Tuning a minibinder against a plant MD-2-related protein

The target was an MD-2-related lipid-recognition domain-containing protein from flowering plants (Mesangiospermae). Its site was a patch of strands and loops rich in aromatic side chains.

Target sequence: MLVLLLLSSGSTATAVEYCNKGRDYPVKVSGVDIVPDPVVRGEPATFKISAFTDKNIATGKLVIDVAYFFFHVHQETHNLCDETSCPVTGEFVLTSKQTLPSYTPPGSYTLTMKLLGDRNKELTCISFGFSIGFATTNAII

Starting minibinder, 66 residues: MSYEELKARGRELINKDAEEFFEVFIEMMKQYNPDGAARLSRAEAREMFDWGMREEKRYQRRQAQQ

Co-folded model of the target and the binder:
Amino acid sequence: MLVLLLLSSGSTATAVEYCNKGRDYPVKVSGVDIVPDPVVRGEPATFKISAFTDKNIATGKLVIDVAYFFFHVHQETHNLCDETSCPVTGEFVLTSKQTLPSYTPPGSYTLTMKLLGDRNKELTCISFGFSIGFATTNAII
Amino acid sequence: MSYEELKARGRELINKDAEEFFEVFIEMMKQYNPDGAARLSRAEAREMFDWGMREEKRYQRRQAQQ
């Protein structure tokens, strides 16, 4: 438990940016945790996004986009209320589970997440980087 | 070359010259993931590049429908 807290303080290496700098989003994001780290292709990766809002959010959609350099290589849409308990107000955690294809090249990736509310109102939009390490020796069989 | 310079060159080429763009992709892998680049054959890298181009085309089509 204490070790996880120390590792959490190391999570400052995951830079999170809002899609529109200067926009006052109703949902604020305070951090992102990525498990496993590094991400392993062909296995589920869980992205936990810590957020806060002073609004009351009864419904919404999570729109996930994954990019490899300049390629947009994966997109998903999830119901907000499947990822967290609704209605949402105050502090909450969004969980995005992604399974990248086994042919996904190693390297740097960017995940972009939009949270859309009623009538597709954009409640937040963030992006952050992650890496896929080698599946080291899985050259063959 | 820096990561941003390679990205900018790639964006310039994405709709113009797929073969030169592939060489940019190879250079990016060699520079920013050299161990991965060393483990991939050129044919495997081409398959990954072609997949990326196909997904980008799909994405661009969605963006045009907004």
């Amino acid at each position: 438990m204490l070790v996880l807290l120390l590792l959490s303080s190391g999570s400052t290496a995951t830079a999170v940016e809002y899609c529109n700098k200067g926009r006052d989003y109703p949902v604020k994001v305070s951090g992102v945790d990525i498990v496993p780290d590094p991400v392993v292709r062909g296995e589920p990766a869980t992205f936990k996004i810590s957020a806060f809002t002073d609004k009351n959010i009864a419904t919404g959609k999570l729109v996930i986009d994954v990019a490899y350099f300049f390629f947009h290589v994966h997109q998903e849409t999830h119901n907000l209320c499947d990822e967290t308990s609704c209605p949402v107000t105050g502090e909450f955690v969004l969980t995005s589970k992604q399974t990248l294809p086994s042919y996904t090249p190693p390297g740097s990736y960017t995940l972009t997440m939009k949270l859309l509310g009623d009538r597709n109102k954009e409640l937040t939009c963030i992006s952050f980087g992650f890496s896929i390490g080698f599946a080291t020796t899985n050259a063959i069989i | 070359m820096s990561y941003e310079e390679l990205k900018a060159r790639g964006r310039e080429l994405i709709n113009k010259d797929a073969e030169e763009f592939f060489e940019v992709f190879i250079e990016m892998m060699k520079q920013y993931n050299p161990d991965g680049a060393a483990r991939l054959s050129r044919a495997e890298a081409r398959e990954m590049f072609d997949w990326g181009m196909r997904e980008e085309k799909r994405y661009q089509r969605r963006q045009a429908q907004q």

The site centred on the target's Tyr68, Phe69, Phe70, Phe71, His72 and Val73, with Gln75, Pro105 and Phe134 around them. The binder met it mainly through helices 2 and 4. Nothing was measured in a lab: every structure and outcome here was computed. Each step mutated the best design so far, called the template, and was compared with it.

Step 1 made Y32K+W51F, and with these mutations the binder was predicted to hold the target more firmly. On helix 2, Tyr32 had made no consistent contact, whereas Lys32 lay against the target's Phe69 and Ser108. On helix 4, Trp51 had touched the target's Val73 and Tyr103; the smaller Phe51 touched Tyr68, Val73 and Pro105. Binder Leu40 also reached target Phe134. Neither mutation could be credited alone, and both entered the template.

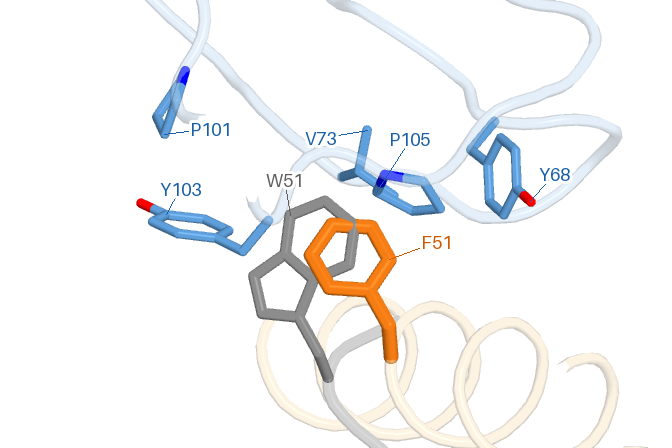
W51F near target Tyr68, Val73, Tyr103 and Pro105, with the old side chain gray, the new one orange and target residues blue. The close-ups each come from a single predicted structure, whose polar contacts are dashed; a bond that most other predictions lack is treated as absent in the text.

What M28L+E55D did in step 2 was sharply reduce predicted binding. Leu28 on helix 2 still met target Phe69 and Phe70, and Asp55 on helix 4 still met target Val73. Elsewhere, however, binder Leu40 left target Phe134, and binder Tyr59 and Arg62 lost target Gln75. The shorter side chains may have changed how the helices sat. Neither was kept.

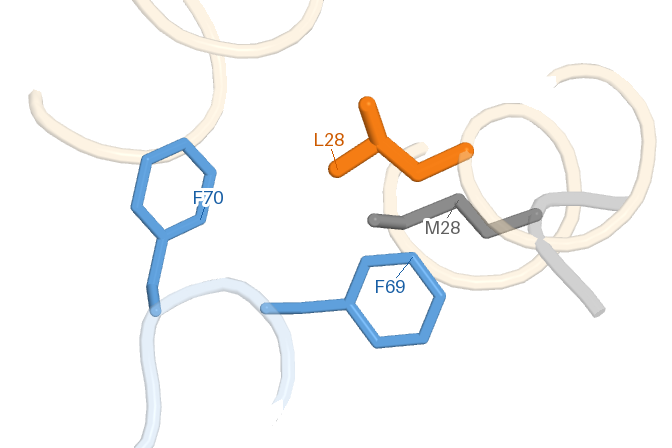
M28L beside target Phe69 and Phe70.

With F25L+E55I present in step 3, the binder's modelled hold loosened greatly. In the template, Phe25 on helix 2 nestled among the target's Tyr68, Phe69 and Phe71, while Glu55 lay against target Val73. The variant could not be placed reliably, so its contacts were unknown. Removing a ring from an aromatic cluster was a plausible cost, but this pair could not separate it from the effect of Ile55.

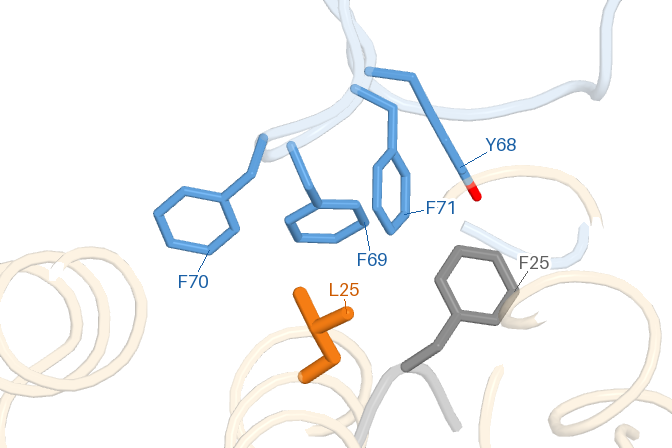
F25L among target Tyr68, Phe69, Phe70 and Phe71.

As for E56K+Y59R, in step 4, the binder was expected to bind far more loosely. On helix 4, Glu56 had touched target Phe71 and hydrogen-bonded to both the backbone and side chain of target His72. Binder Tyr59 had rested on target His72 and Gln75. No dependable arrangement emerged for the variant. Lysine cannot accept hydrogen bonds as glutamate does, and arginine lacks tyrosine's ring, so either mutation might have hurt.

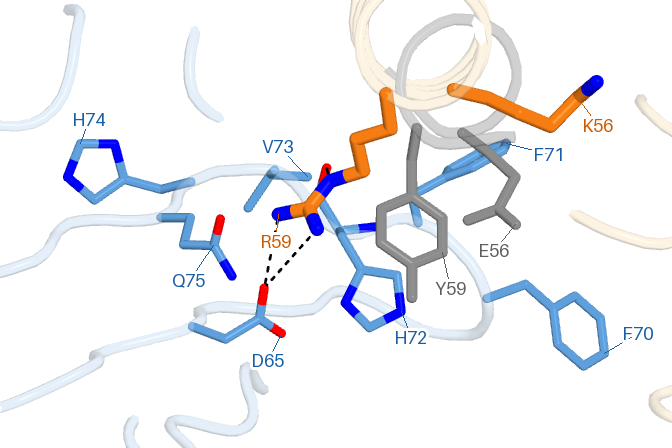
E56K+Y59R near target Phe71, His72, Val73 and Gln75.

Step 5 put G36I+G52Q on the binder, and predicted binding fell far below the template's. Gly36 on helix 3 had only grazed target Phe134, as Gly52 on helix 4 had grazed target Phe71. The variant's position on the target was uncertain. A glycine with little contact can still matter by leaving room for close approach, and one or both larger side chains may have taken up that room.

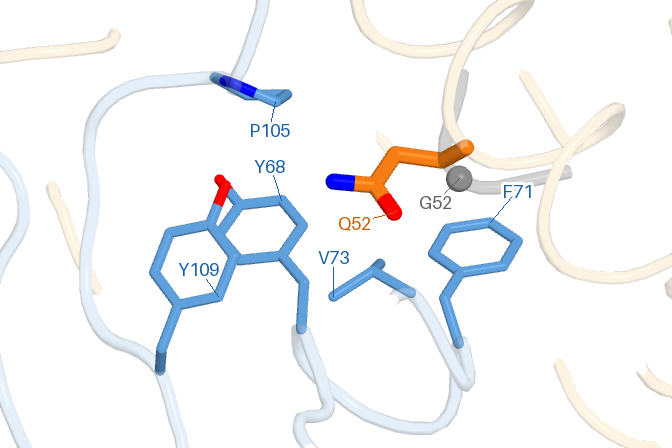
G52Q near target Tyr68, Phe71, Val73 and Pro105.

In step 6, the computed binding outcome for Y59S, relative to the template, was a large loss. The variant had no trustworthy placement, but this time only one residue had changed. Serine is much too small to cover the surface that Tyr59 had offered target His72 and Gln75, which suggested that the ring helped anchor this end of helix 4.

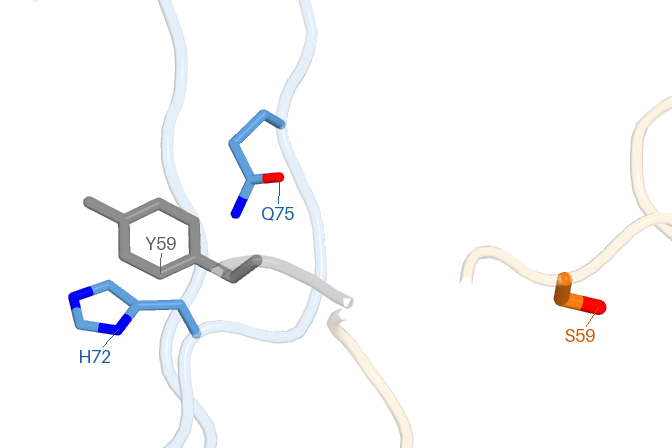
Y59S beside target His72 and Gln75, with the variant laid onto the earlier design's pose.

With R39Q+E55D, in step 7, the binder held the target much less firmly in the prediction. Arg39 on helix 3 had lacked a stable contact in the template, and Gln39 merely brushed target Phe134. Binder Asp55 stayed on target Val73, while binder Phe51 lost target Tyr68. Aspartate at 55 had now appeared in two poor variants. Its short reach and low helix propensity made it a suspect, though neither variant isolated it.

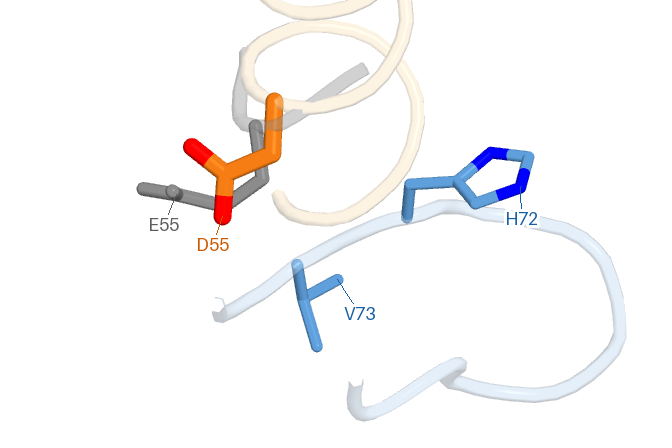
E55D beside target His72 and Val73.

What E55F did in step 8 was leave predicted binding about where it had been. The phenyl ring rested on target Val73, just as the glutamate had. Position 55 evidently did not need a negative charge, yet extra hydrophobic surface brought no clear benefit either. The template kept Glu55.

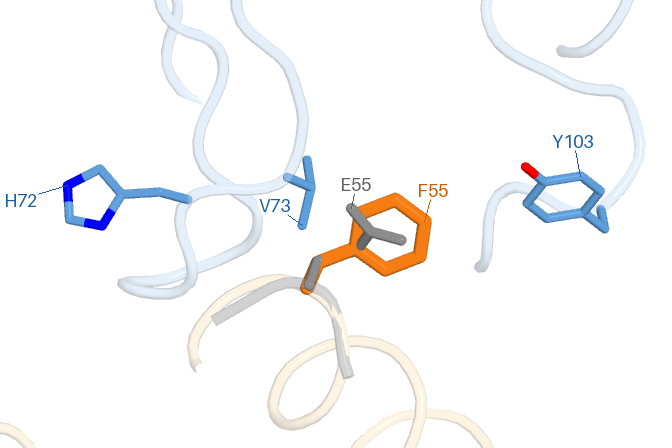
E55F near target His72, Val73 and Tyr103.

Once F51V+E55I was present, in step 9, the binder's predicted hold slackened severely. Phe51 had spanned target Tyr68, Val73 and Pro105, but Val51 made no lasting contact, and Ile55 only skimmed target His72 and Val73. Binder Lys7, Lys32 and Leu40 also lost target Phe70, Phe69 and Phe134, respectively. The two compact, beta-branched residues probably left helix 4 short of the target surface.

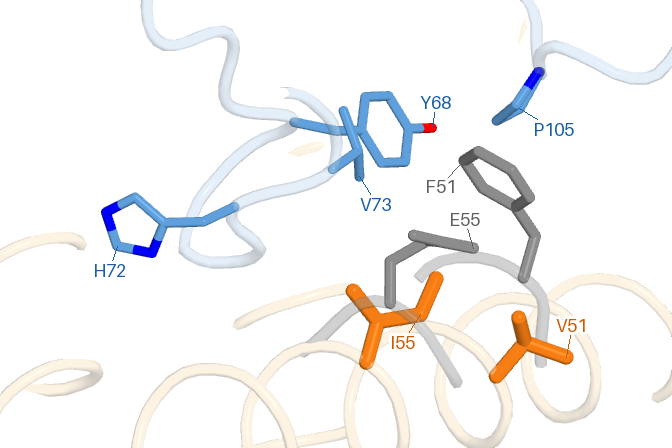
F51V+E55I near target Tyr68, His72, Val73 and Pro105.

In the case of M29F+R39S, step 10, the binder was predicted to bind much like the template. Met29 on helix 2 had touched target Phe69, and Phe29 added target Phe134. Neither arginine nor serine at binder position 39 engaged the target steadily. An added contact therefore did not guarantee a better design, and the pair was left behind.

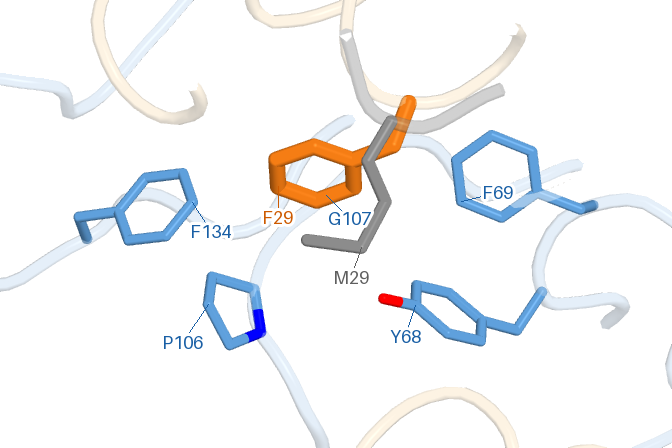
M29F near target Tyr68, Phe69, Pro106 and Phe134.

Step 11 placed M53L on the binder, and modelled binding stayed roughly level with the template's. Leucine took over methionine's contact from helix 4 to target Phe71, although binder Phe51 lost target Tyr68. Either aliphatic side chain seemed adequate against the Phe71 ring. Met53 remained.

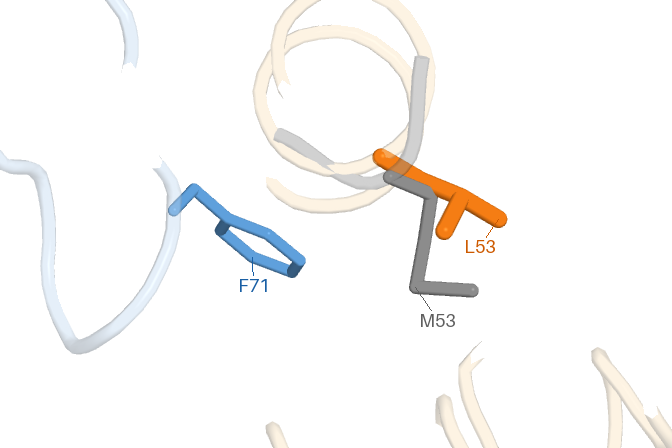
M53L beside target Phe71.

The predicted binding outcome for E55H in step 12, set against the template, was a gain. His55 touched target Val73, as glutamate and phenylalanine both had, so the contacts did not explain the difference. A ring that is also polar may have suited this spot better than either a carboxylate or a purely hydrophobic ring. His55 joined Lys32 and Phe51 in the template.

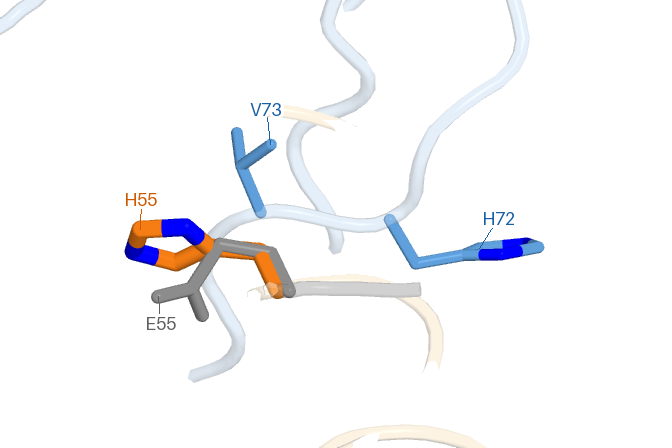
E55H beside target His72 and Val73.

With E56W, in step 13, the binder was predicted to grip the target far less firmly. Tryptophan preserved the contact with target Phe71 but gave up the hydrogen bonds to target His72. Binder Phe25 lost target Tyr68, and binder Arg62 lost its hydrogen bond to target Gln75. A new bond from binder Tyr59 to target Asp65 did not compensate. The value of Glu56 appeared to lie in polar bonding that bulk could not replace.

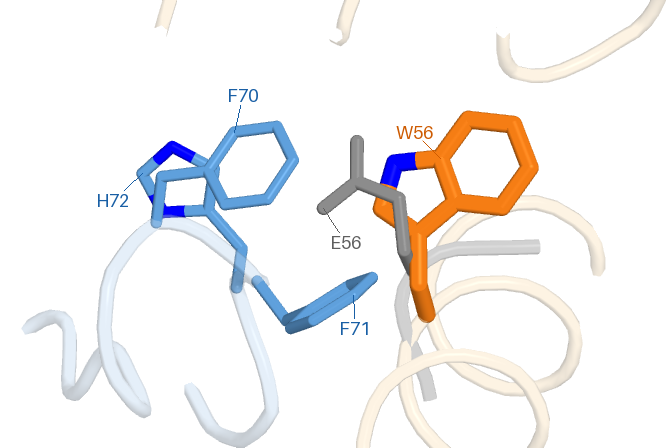
E56W near target Phe70, Phe71 and His72.

What F25L did on its own, in step 14, was cut predicted binding steeply. Leu25 retained target Phe69 and Phe71 and picked up Phe70, but no longer reached Tyr68. Binder Lys32 came away from target Phe69 and Ser108, and binder Met48 from target Phe134. Hydrophobicity alone was apparently insufficient in this cluster, which seemed to need the broad, flat ring. This mutation could also have accounted for the result of step 3.

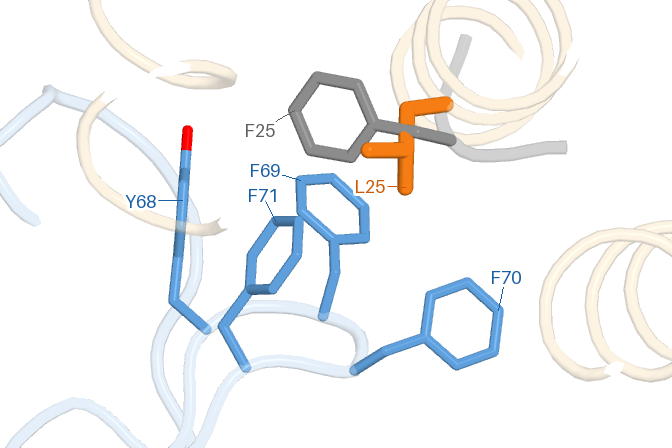
F25L among target Tyr68, Phe69, Phe70 and Phe71.

When F25H+G52I was present, in step 15, the binder's expected hold weakened greatly, and no reliable complex was available to inspect. Histidine put a smaller, polar ring where Phe25 had met target Tyr68, Phe69 and Phe71. Isoleucine added bulk where Gly52 had lain close to target Phe71. Either could have disturbed the fit, and the template stood.

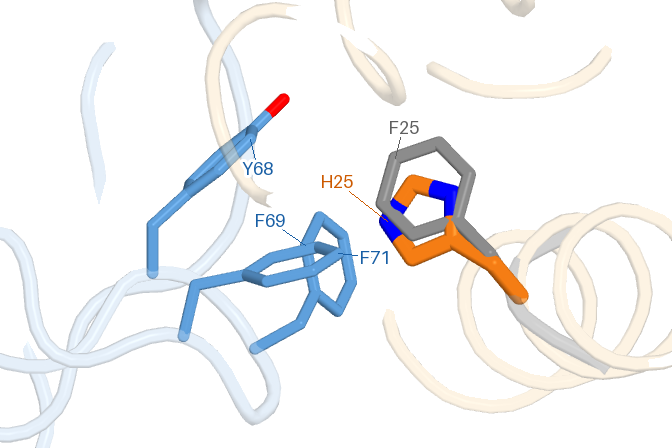
F25H near target Tyr68, Phe69 and Phe71, with the variant laid onto the earlier design's pose.

As for F21A+F51W, in step 16, the binder was predicted to bind far more tightly. On helix 2, Phe21 had touched target Phe70 and Phe71, while Ala21 touched only Phe70. Binder Trp51 retained target Tyr68, Val73 and Pro105 and exchanged Tyr103 for Thr104. Binder Lys32 lost target Phe69, but helix 1 gained hydrogen bonds: Tyr3 to target Ser108, Lys7 to target Thr110, and Arg11 to the backbone of target Phe70. Trimming residue 21 may have let helix 1 approach, though neither mutation was tested alone. Both were kept.

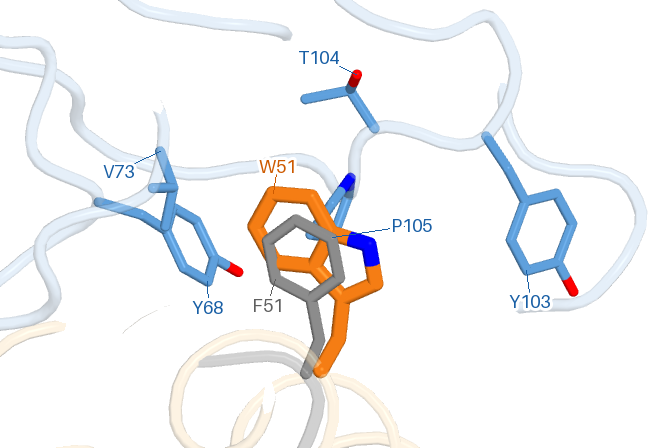
F51W near target Tyr68, Val73, Tyr103, Thr104 and Pro105.

That variant was the best of the series and ranked far above the start in predicted binding. It differed from the starting design by F21A+Y32K+E55H, since position 51 had returned to tryptophan, and its interface was modelled with confidence.

Final sequence: MSYEELKARGRELINKDAEEAFEVFIEMMKQKNPDGAARLSRAEAREMFDWGMRHEKRYQRRQAQQ

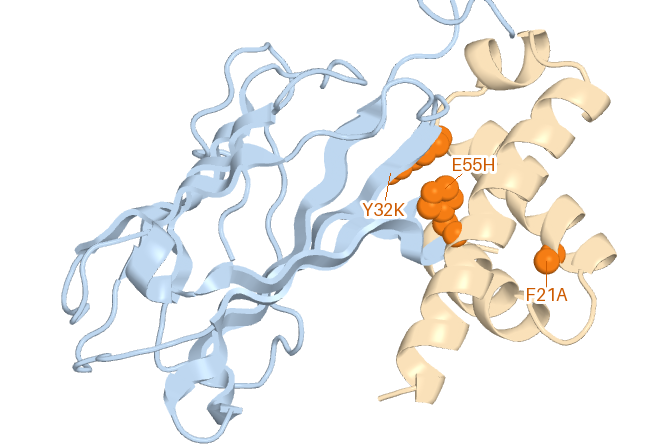
The whole final complex, with the target pale blue, the binder pale orange and the side chains that differ from the start as orange spheres.

Overall, the predictions favored a hydrophobic binder face around the target's aromatic stretch from Tyr68 to Phe71. On the binder, this meant phenylalanine at 25, supported by Met28 and Phe49, with methionine or leucine at 53. Position 51 did best with an aromatic ring spanning target Tyr68, Val73 and Pro105. Alanine at 21 and lysine at 32 belonged to the best combination, although each arrived with a partner mutation.

Around that core, the predictions favored specific polar side chains on the binder: Glu56 to hydrogen-bond with target His72, Tyr59 to cover target His72 and Gln75, and His55 beside target Val73. Hydrogen bonds from Arg62 and helix 1 completed the best interface. The clearest things to avoid were leucine at 25, tryptophan at 56 and serine at 59, each costly alone. Valine at 51, aspartate or isoleucine at 55, and bulky replacements for Gly52 were also disfavored, but only on the evidence of paired mutations.